Biochemist: Which surface of the target does this nanobody cover? The target is a bacterial peptidyl-prolyl cis-trans isomerase C, or possibly one domain of it.

Target sequence: MKAQARHILVKTAAEAEQLKQRIAKGEAFDVLAKKFSTCPSAKRGGDLGEVRPGQLVGSIDQVIFKKALREIHGPIKSKFGYHLVQVFYRD

Starting nanobody sequence: EVQLLESGGGEVQPGGSLRLSCAASGFTFSDYHVSWYRQAPGKQREWVSTIYENGDTLYAESVKGRFTISRDNAKNTLYLQMSSLRAEDTAVYYCARENETESIDPVIASYVWGQGTLVTVKP

Modelled complex:
């Protein structure tokens, strides 16, 4: 079992929601990730690459393997802040 | 100190059943998703199943329909009910909890592992 996903991590729920709405209005997810995400994946536009169950922290893991594909999920709280997650593929 | 202690392994014939247990201590068990992994001789450790804090479950395709993960939060115990066992299920089974220690990448999980319990399905 594997998936392909990307994400943005920011400090507050309000920031995450603002970015979610900007993406809904047509701004590029990868551009916003490069500018605002506090995770190392920001350098790759938020790209997490191929992930398997258990590789990522539990709140993200559950979204990637249980929630609808292609939809932007979030804000999702973790001990690092708030995430937006999009899953492209899951087998 | 966080501790995970697996038990219930043993030898079994093909088609048989076993129930593994993992006793957890040193943390608030109900706050964590917990998983089973296994490692066959000469192979990499492989994910088997996860149960999340809300009770949702996820299974590797190779065990779906044969294995059932469950938890008892009052007893701080994770279970794996295995049925219809096959030779390919022979492995050391580990329970695992997400490690709270920060990594270089804050989204990459690391795990606290138990010592493992051996399951041998005879040929």
């Amino acid at each position: 079992m594997k998936a392909q996903a990307r994400h943005i991590l920011v400090k507050t729920a309000a920031e995450a929601e603002q970015l979610k709405q900007r993406i809904a209005k047509g701004e590029a997810f990868d551009v916003l990730a490069k500018k605002f995400s506090t995770c190392p994946s920001a350098k790759r536009g938020g790209d997490l690459g191929e992930v398997r169950p258990g590789q990522l922290v539990g709140s993200i893991d559950q979204v990637i393997f249980k929630k609808a594909l292609r939809e932007i999920h979030g804000p999702i709280k973790s001990k690092f802040g708030y995430h937006l997650v999009q899953v492209f593929y899951r087998d | 100190e966080v501790q995970l202690l697996e038990s219930g392994g043993g030898e079994v014939q093909p088609g048989g059943s076993l129930r593994l247990s993992c006793a957890a201590s040193g943390f608030t068990f109900s706050d964590y998703h917990v998983s089973w992994y296994r490692q066959a001789p000469g192979k990499q450790r492989e994910w088997v199943s996860t149960i999340y804090e809300n009770g949702d479950t996820l299974y590797a395709e190779s065990v779906k329909g044969r294995f059932t993960i469950s938890r008892d939060n009052a007893k701080n115990t994770l279970y794996l009910q295995m049925s219809s066992l096959r030779a390919e299920d022979t492995a050391v089974y580990y329970c695992a909890r997400e490690n709270e220690t920060e990594s270089i990448d804050p989204v990459i999980a690391s795990y606290v592992w138990g010592q493992g319990t051996l399951v041998t399905v005879k040929p």

Structural biologist: It covers the target's loop from Pro53 to Val57, the following helix from Gly58 to Lys66, and a neighbouring patch that includes His7, Leu9, Cys39 and Phe80. The binder's CDR2 lies mainly along the helix, while CDR3 follows the loop and reaches into the patch. These structures are computed, and every effect on binding comes from calculation rather than experiment. Numbering runs sequentially along each chain, without an antibody scheme.

Biochemist: With that sequence as the baseline, what does Leu58Lys do in the binder?

Structural biologist: Leu58, in CDR2, rests against the target's Met1, Pro53 and Phe65. The mutant is predicted to bind worse, so leucine stays. It has no reliable placement on the target, but a charged amine probably suits those nonpolar neighbours poorly.

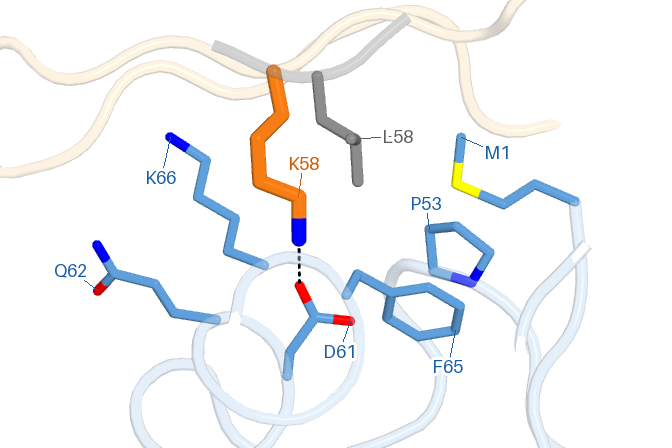
Leu58Lys is shown with the old side chain in gray, the new one in orange, and target residues including Met1, Pro53 and Phe65 in blue. The close-ups each come from a single predicted structure, whose polar contacts are dashed; some don't hold up in repeat predictions, and the text doesn't count them.

Biochemist: What about Thr101Asp?

Structural biologist: Thr101, in CDR3, only grazes the target's Lys79. Predicted affinity is higher, and this mutant becomes the baseline. Asp101 also makes little contact, but the binder's Ser103 gains a backbone hydrogen bond to Lys79. The negative charge may attract the lysine or help settle the loop beside it.

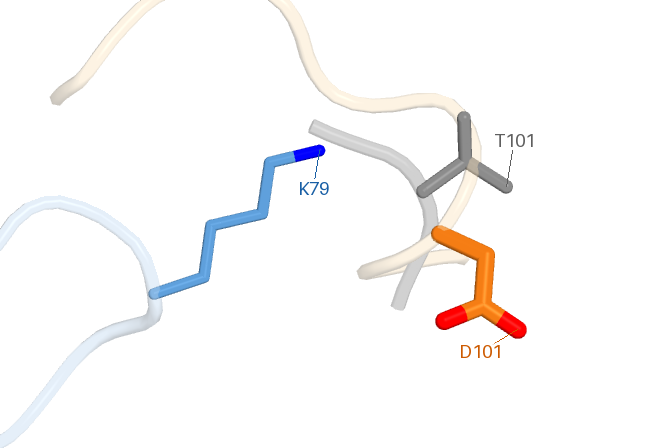
Thr101Asp is shown beside target Lys79, with the old binder laid onto the new pose.

Biochemist: And Tyr59Asn together with Tyr111Arg?

Structural biologist: Tyr59, in CDR2, brushes the target's Met1. Tyr111, in CDR3, lies against the target's Gly54 and hydrogen-bonds to its backbone. This mutant is expected to be a much weaker binder, and neither mutation is kept. Its position on the target is uncertain. Tyr111 has more contact to lose, though the pair cannot separate the effects.

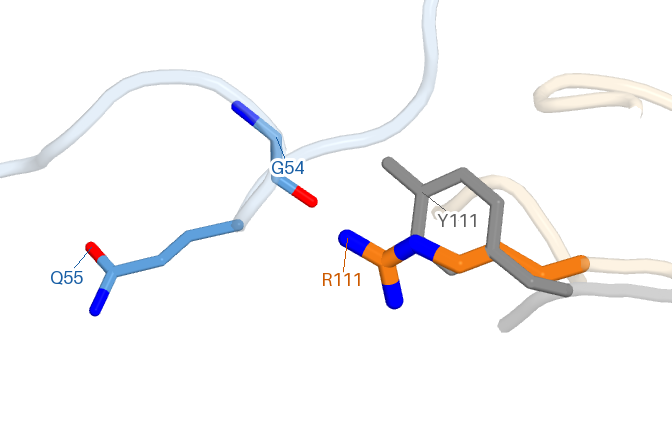
Tyr111Arg is overlaid on the baseline pose near target Gly54 and Gln55.

Biochemist: How does Glu98His with Ala109Trp fare?

Structural biologist: Both sit in CDR3. Glu98 touches the target's Val57 and hydrogen-bonds to the backbone of Gly58, while Ala109 pairs backbone to backbone with the target's Gln55 and touches Leu56. Predicted affinity is lower, so the baseline stands.

The binder shifts, with His98 against Val57 and Trp109 against Gln55, and neither keeps its hydrogen bond. The binder's His33 and Trp47 gain contacts, while its Asp56, Leu58 and Glu100 lose some. The bulky tryptophan may pry the backbones apart, but either mutation could contribute.

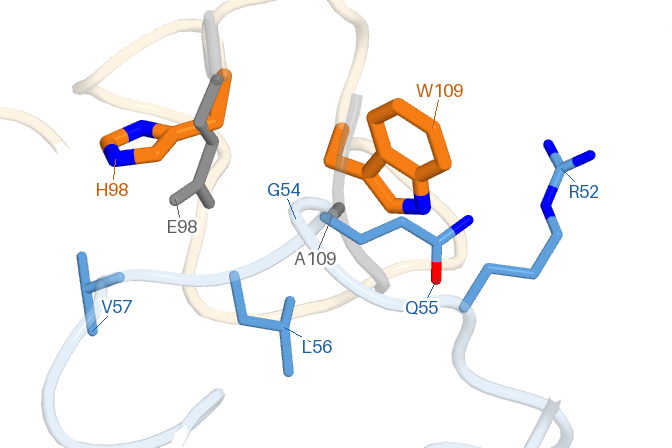
Glu98His and Ala109Trp are shown near target Gln55, Leu56 and Val57, with the old binder laid onto the new pose.

Biochemist: What happens with Tyr111Gln alone?

Structural biologist: This replaces the ring that lies on the target's Gly54 and bonds to its backbone. The mutant is predicted to bind far worse and is set aside. No dependable pose emerges. Glycine leaves its backbone open to a flat ring, and glutamine, although able to hydrogen-bond, probably cannot cover that surface as tyrosine does.

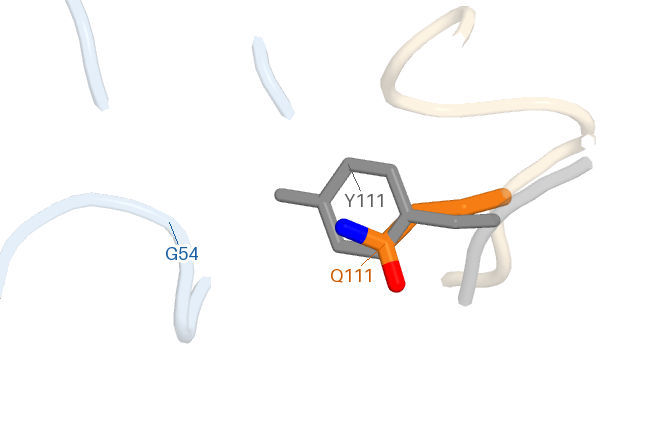
Tyr111Gln is overlaid on the baseline pose beside target Gly54.

Biochemist: What does Val107Met do?

Structural biologist: Val107, in CDR3, nestles among the target's His7, Cys39, Leu48 and Leu56, and its backbone bonds to that of Val57. Predicted affinity is about the same, so valine stays. Met107 keeps Cys39, Leu48 and Leu56 but loses His7 and the backbone bond. The binder's Pro106 leaves the target's Leu9 and Cys39, while its Glu100 and Ser103 gain contacts with the target's Lys79 and Phe80, respectively. The gains and losses may cancel.

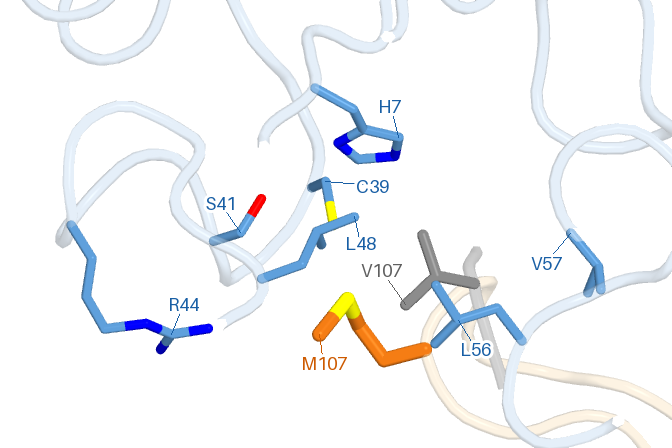
Val107Met is shown among target His7, Cys39, Leu48, Leu56 and Val57.

Biochemist: And Glu98Phe?

Structural biologist: Glu98 contacts the target's Val57 and the Gly58 backbone. The mutant is expected to bind about as well as the baseline and is not carried forward. Phe98 still touches Val57, without the hydrogen bond, and the pose moves. New contacts from the binder's His33 and Trp47 may offset losses at its Leu58 and Glu100. Glutamate thus seems dispensable, which casts suspicion on Trp109 in the earlier pair without clearing His98.

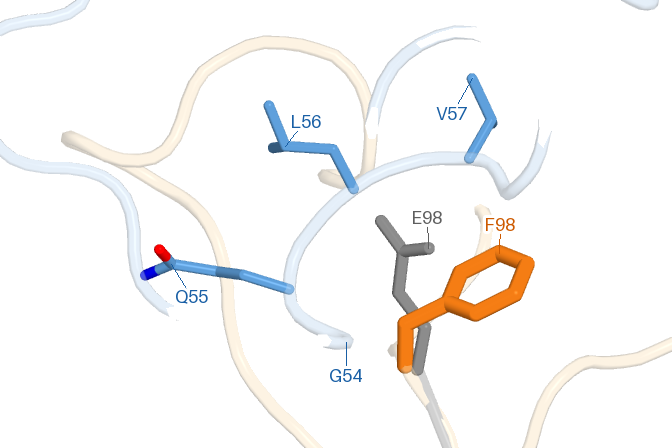
Glu98Phe is shown near target Gly54 to Val57, with the old binder laid onto the new pose.

Biochemist: What about Tyr52Asp with Asn54Asp?

Structural biologist: These CDR2 residues face the target's helix, where Tyr52 hydrogen-bonds to Asp61 and leans on Gln62, and Asn54 hydrogen-bonds to Gln62. Predicted affinity is far lower, and both mutations are dropped. The new contacts cannot be read with confidence. Added negative charge near Asp61 could be repulsive, and losing the ring may also matter.

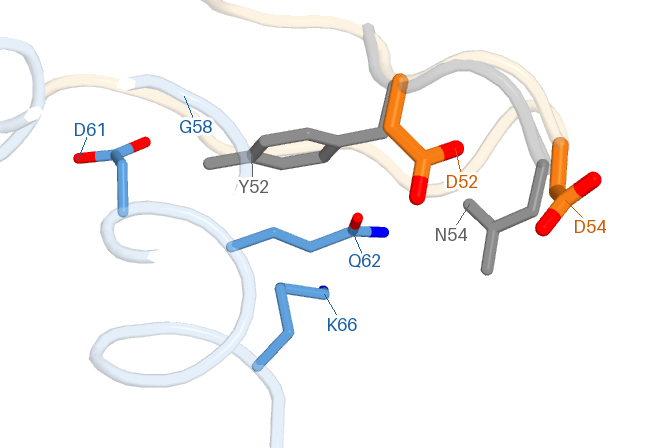
Tyr52Asp and Asn54Asp are overlaid on the baseline pose near target Asp61, Gln62 and Lys66.

Biochemist: How about Glu53Asp, between those positions?

Structural biologist: Glu53 makes only glancing contact with the target's Gln62. This mutant is expected to be a stronger binder and becomes the baseline, retaining Asp101. Asp53 is just as peripheral, with the same charge on a shorter side chain, and the contacts do not explain the gain.

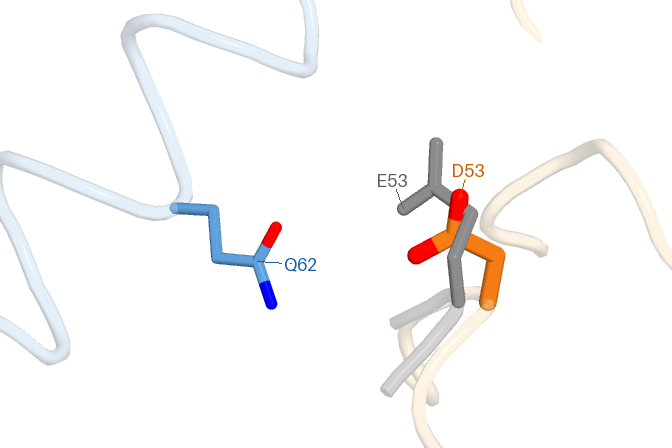
Glu53Asp is shown beside target Gln62.

Biochemist: What comes of Tyr59Val with Ile104Ser?

Structural biologist: Tyr59 skims the target's Met1, and Ile104, in CDR3, skims its Phe80. The mutant is predicted to bind better, so both mutations join the baseline. The new residues remain at the fringe, and the binder's Val107 loses contact with the target's Leu48. That offers no clear explanation, and neither mutation can take the credit alone.

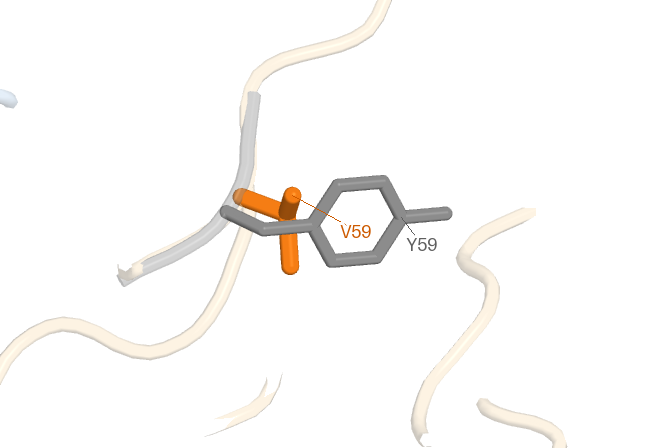
Tyr59Val is shown with no target residue close enough to be drawn.

Biochemist: What does Leu58Trp do?

Structural biologist: Leu58 still sits against the target's Met1, Pro53 and Phe65. A much weaker binder is expected, and leucine is retained. The mutant cannot be placed reliably. Since lysine also lowers predicted affinity, I infer that the site needs both nonpolar character and a size near leucine's.

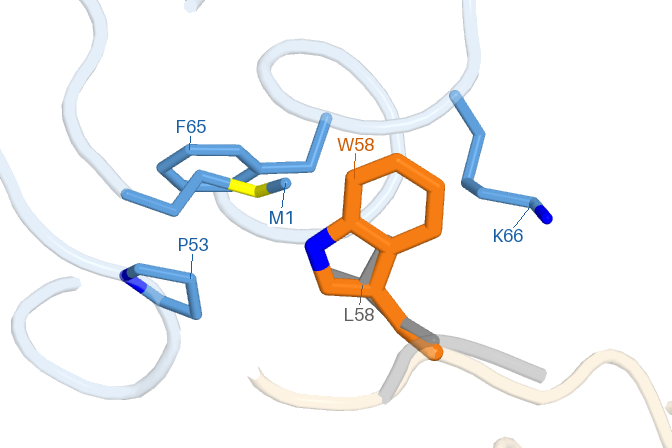
Leu58Trp is shown with target Met1, Pro53, Phe65 and Lys66.

Biochemist: And Tyr111Gln on the present baseline?

Structural biologist: Tyr111 has the same contact and hydrogen bond with the target's Gly54. Predicted affinity is again far lower, so tyrosine stays. The pose is once more uncertain, and the mutations adopted elsewhere apparently do not make up for this tyrosine.

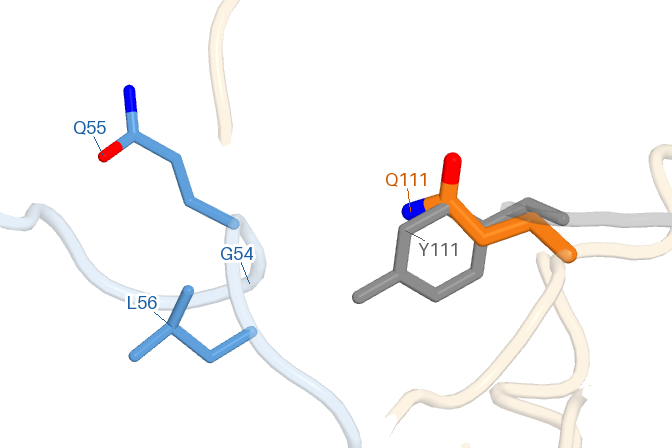
Tyr111Gln is overlaid on the baseline pose near target Gly54, Gln55 and Leu56.

Biochemist: How does Ala109Ser compare?

Structural biologist: Ala109 bonds to the target's Gln55 backbone and touches Leu56. The mutant is predicted to bind worse and is not kept. Ser109 preserves those contacts, adds a hydrogen bond to the target's Gly54 backbone and reaches Val57, so contacts alone do not explain the result. Stripping water from a hydroxyl beside nonpolar residues may cost more than the bond returns.

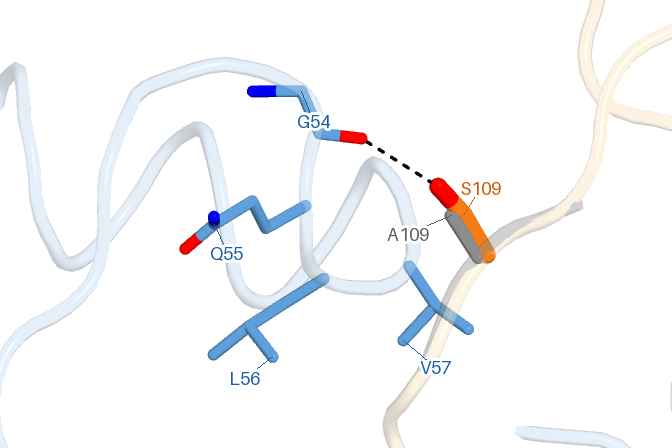
Ala109Ser is shown against target Gly54, Gln55, Leu56 and Val57.

Biochemist: What about Tyr111His?

Structural biologist: A smaller ring replaces the tyrosine lying on the target's Gly54. Predicted affinity is much lower, leaving the baseline unchanged. His111 scarcely reaches Gly54, and the hydrogen bond is gone. Aromatic character alone seems insufficient without tyrosine's length and hydroxyl.

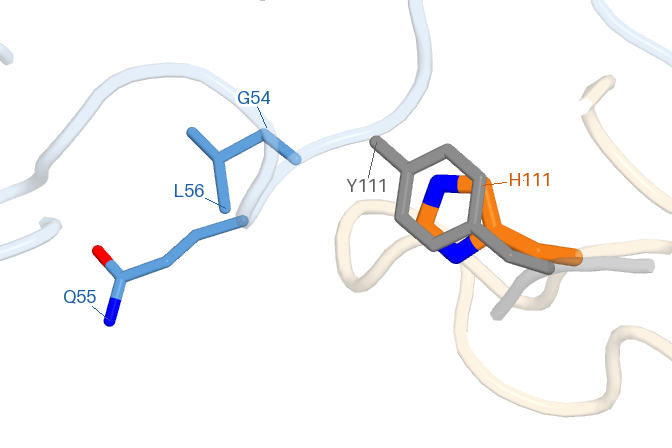
Tyr111His is shown near target Gly54, Gln55 and Leu56.

Biochemist: And Asp56Gln with Val107Leu?

Structural biologist: The binder's Asp56, in CDR2, rests on the target's Lys66. Val107 now touches the target's His7, Cys39, Leu56 and Ile60, and bonds to the Val57 backbone. Predicted affinity is essentially unchanged, and the pair is not adopted.

Gln56 keeps Lys66 and adds a hydrogen bond to the target's Gln62. Leu107 keeps His7, Cys39 and the backbone bond but loses Leu56 and Ile60, and the binder's Pro106 leaves the target's Pro40. Both mutations may be tolerated, or one may offset the other.

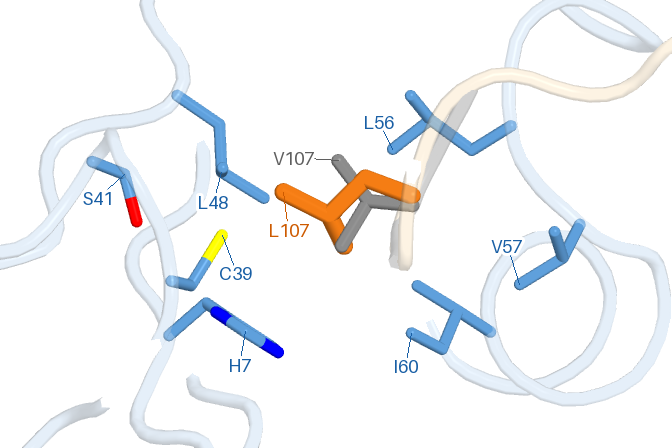
Val107Leu is shown among target His7, Cys39, Leu56, Val57 and Ile60.

Biochemist: What happens with Asp56Arg and Ala109Ser together?

Structural biologist: Asp56 adjoins the target's Lys66, and Ala109 lies along its Gln55 and Leu56. This mutant is predicted to bind far worse, so the baseline holds. There is no trustworthy pose to inspect. The drop exceeds that for Ala109Ser alone, suggesting that arginine adds a penalty, perhaps by repelling Lys66.

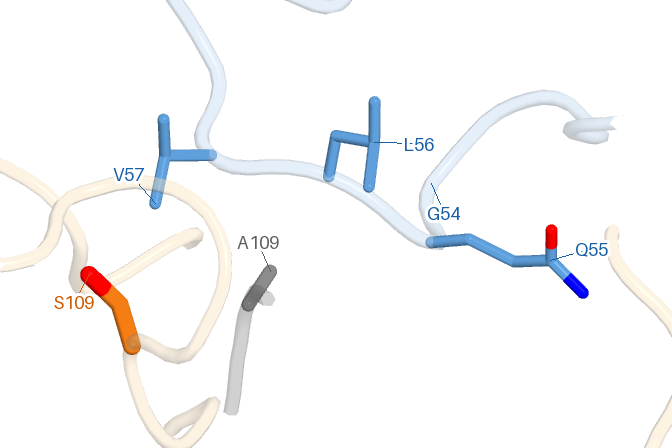
Ala109Ser is overlaid on the baseline pose near target Gly54 to Val57.

Biochemist: And Leu58Tyr with Tyr111Ser?

Structural biologist: Leu58 meets the target's Met1, Pro53 and Phe65, and Tyr111 covers its Gly54. The mutant is expected to be a far weaker binder, and neither mutation is kept. Its placement is unresolved. Crowding at position 58 and lost reach at 111 would fit the other mutants, but their shares cannot be separated.

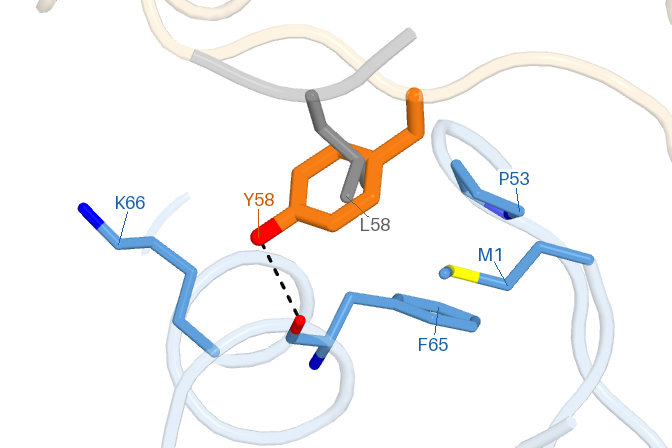
Leu58Tyr is shown with target Met1, Pro53, Phe65 and Lys66.

Biochemist: Which design ranks best overall?

Structural biologist: The baseline carrying Glu53Asp, Tyr59Val, Thr101Asp and Ile104Ser. It is predicted to bind far better than the starting design, with moderate confidence in the modelled interface.

Its sequence: EVQLLESGGGEVQPGGSLRLSCAASGFTFSDYHVSWYRQAPGKQREWVSTIYDNGDTLVAESVKGRFTISRDNAKNTLYLQMSSLRAEDTAVYYCARENEDESSDPVIASYVWGQGTLVTVKP

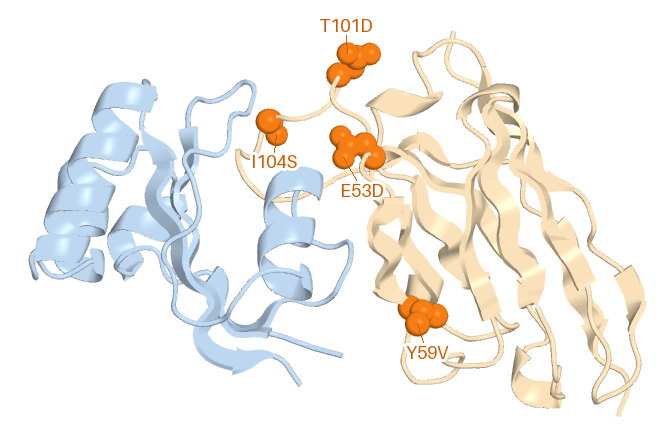
The whole final complex is shown with the target in pale blue, the binder in pale orange, and side chains that differ from the start as orange spheres.

Biochemist: So what does this target want from a binder?

Structural biologist: The predictions most clearly favor tyrosine at binder position 111, reaching the target's Gly54, and leucine at 58, fitting against its Met1, Pro53 and Phe65. At 109 they favor small, nonpolar alanine where the backbones pair. They also favor keeping the binder's Tyr52 and Asn54 as hydrogen-bonding partners for the helix, although that evidence comes from a joint mutation.

The binder's Pro106 and Val107 supply nonpolar contact around the target's Cys39, with some latitude at 107, as there is at 98. At the rim, the predictions favor aspartate at 53 and 101, and Val59 with Ser104 as a pair, despite little direct contact.

They argue against lysine or large rings at binder position 58, shorter polar replacements at 111, serine and possibly tryptophan at 109, acids at 52 and 54 together, and probably arginine at 56 beside the target's Lys66.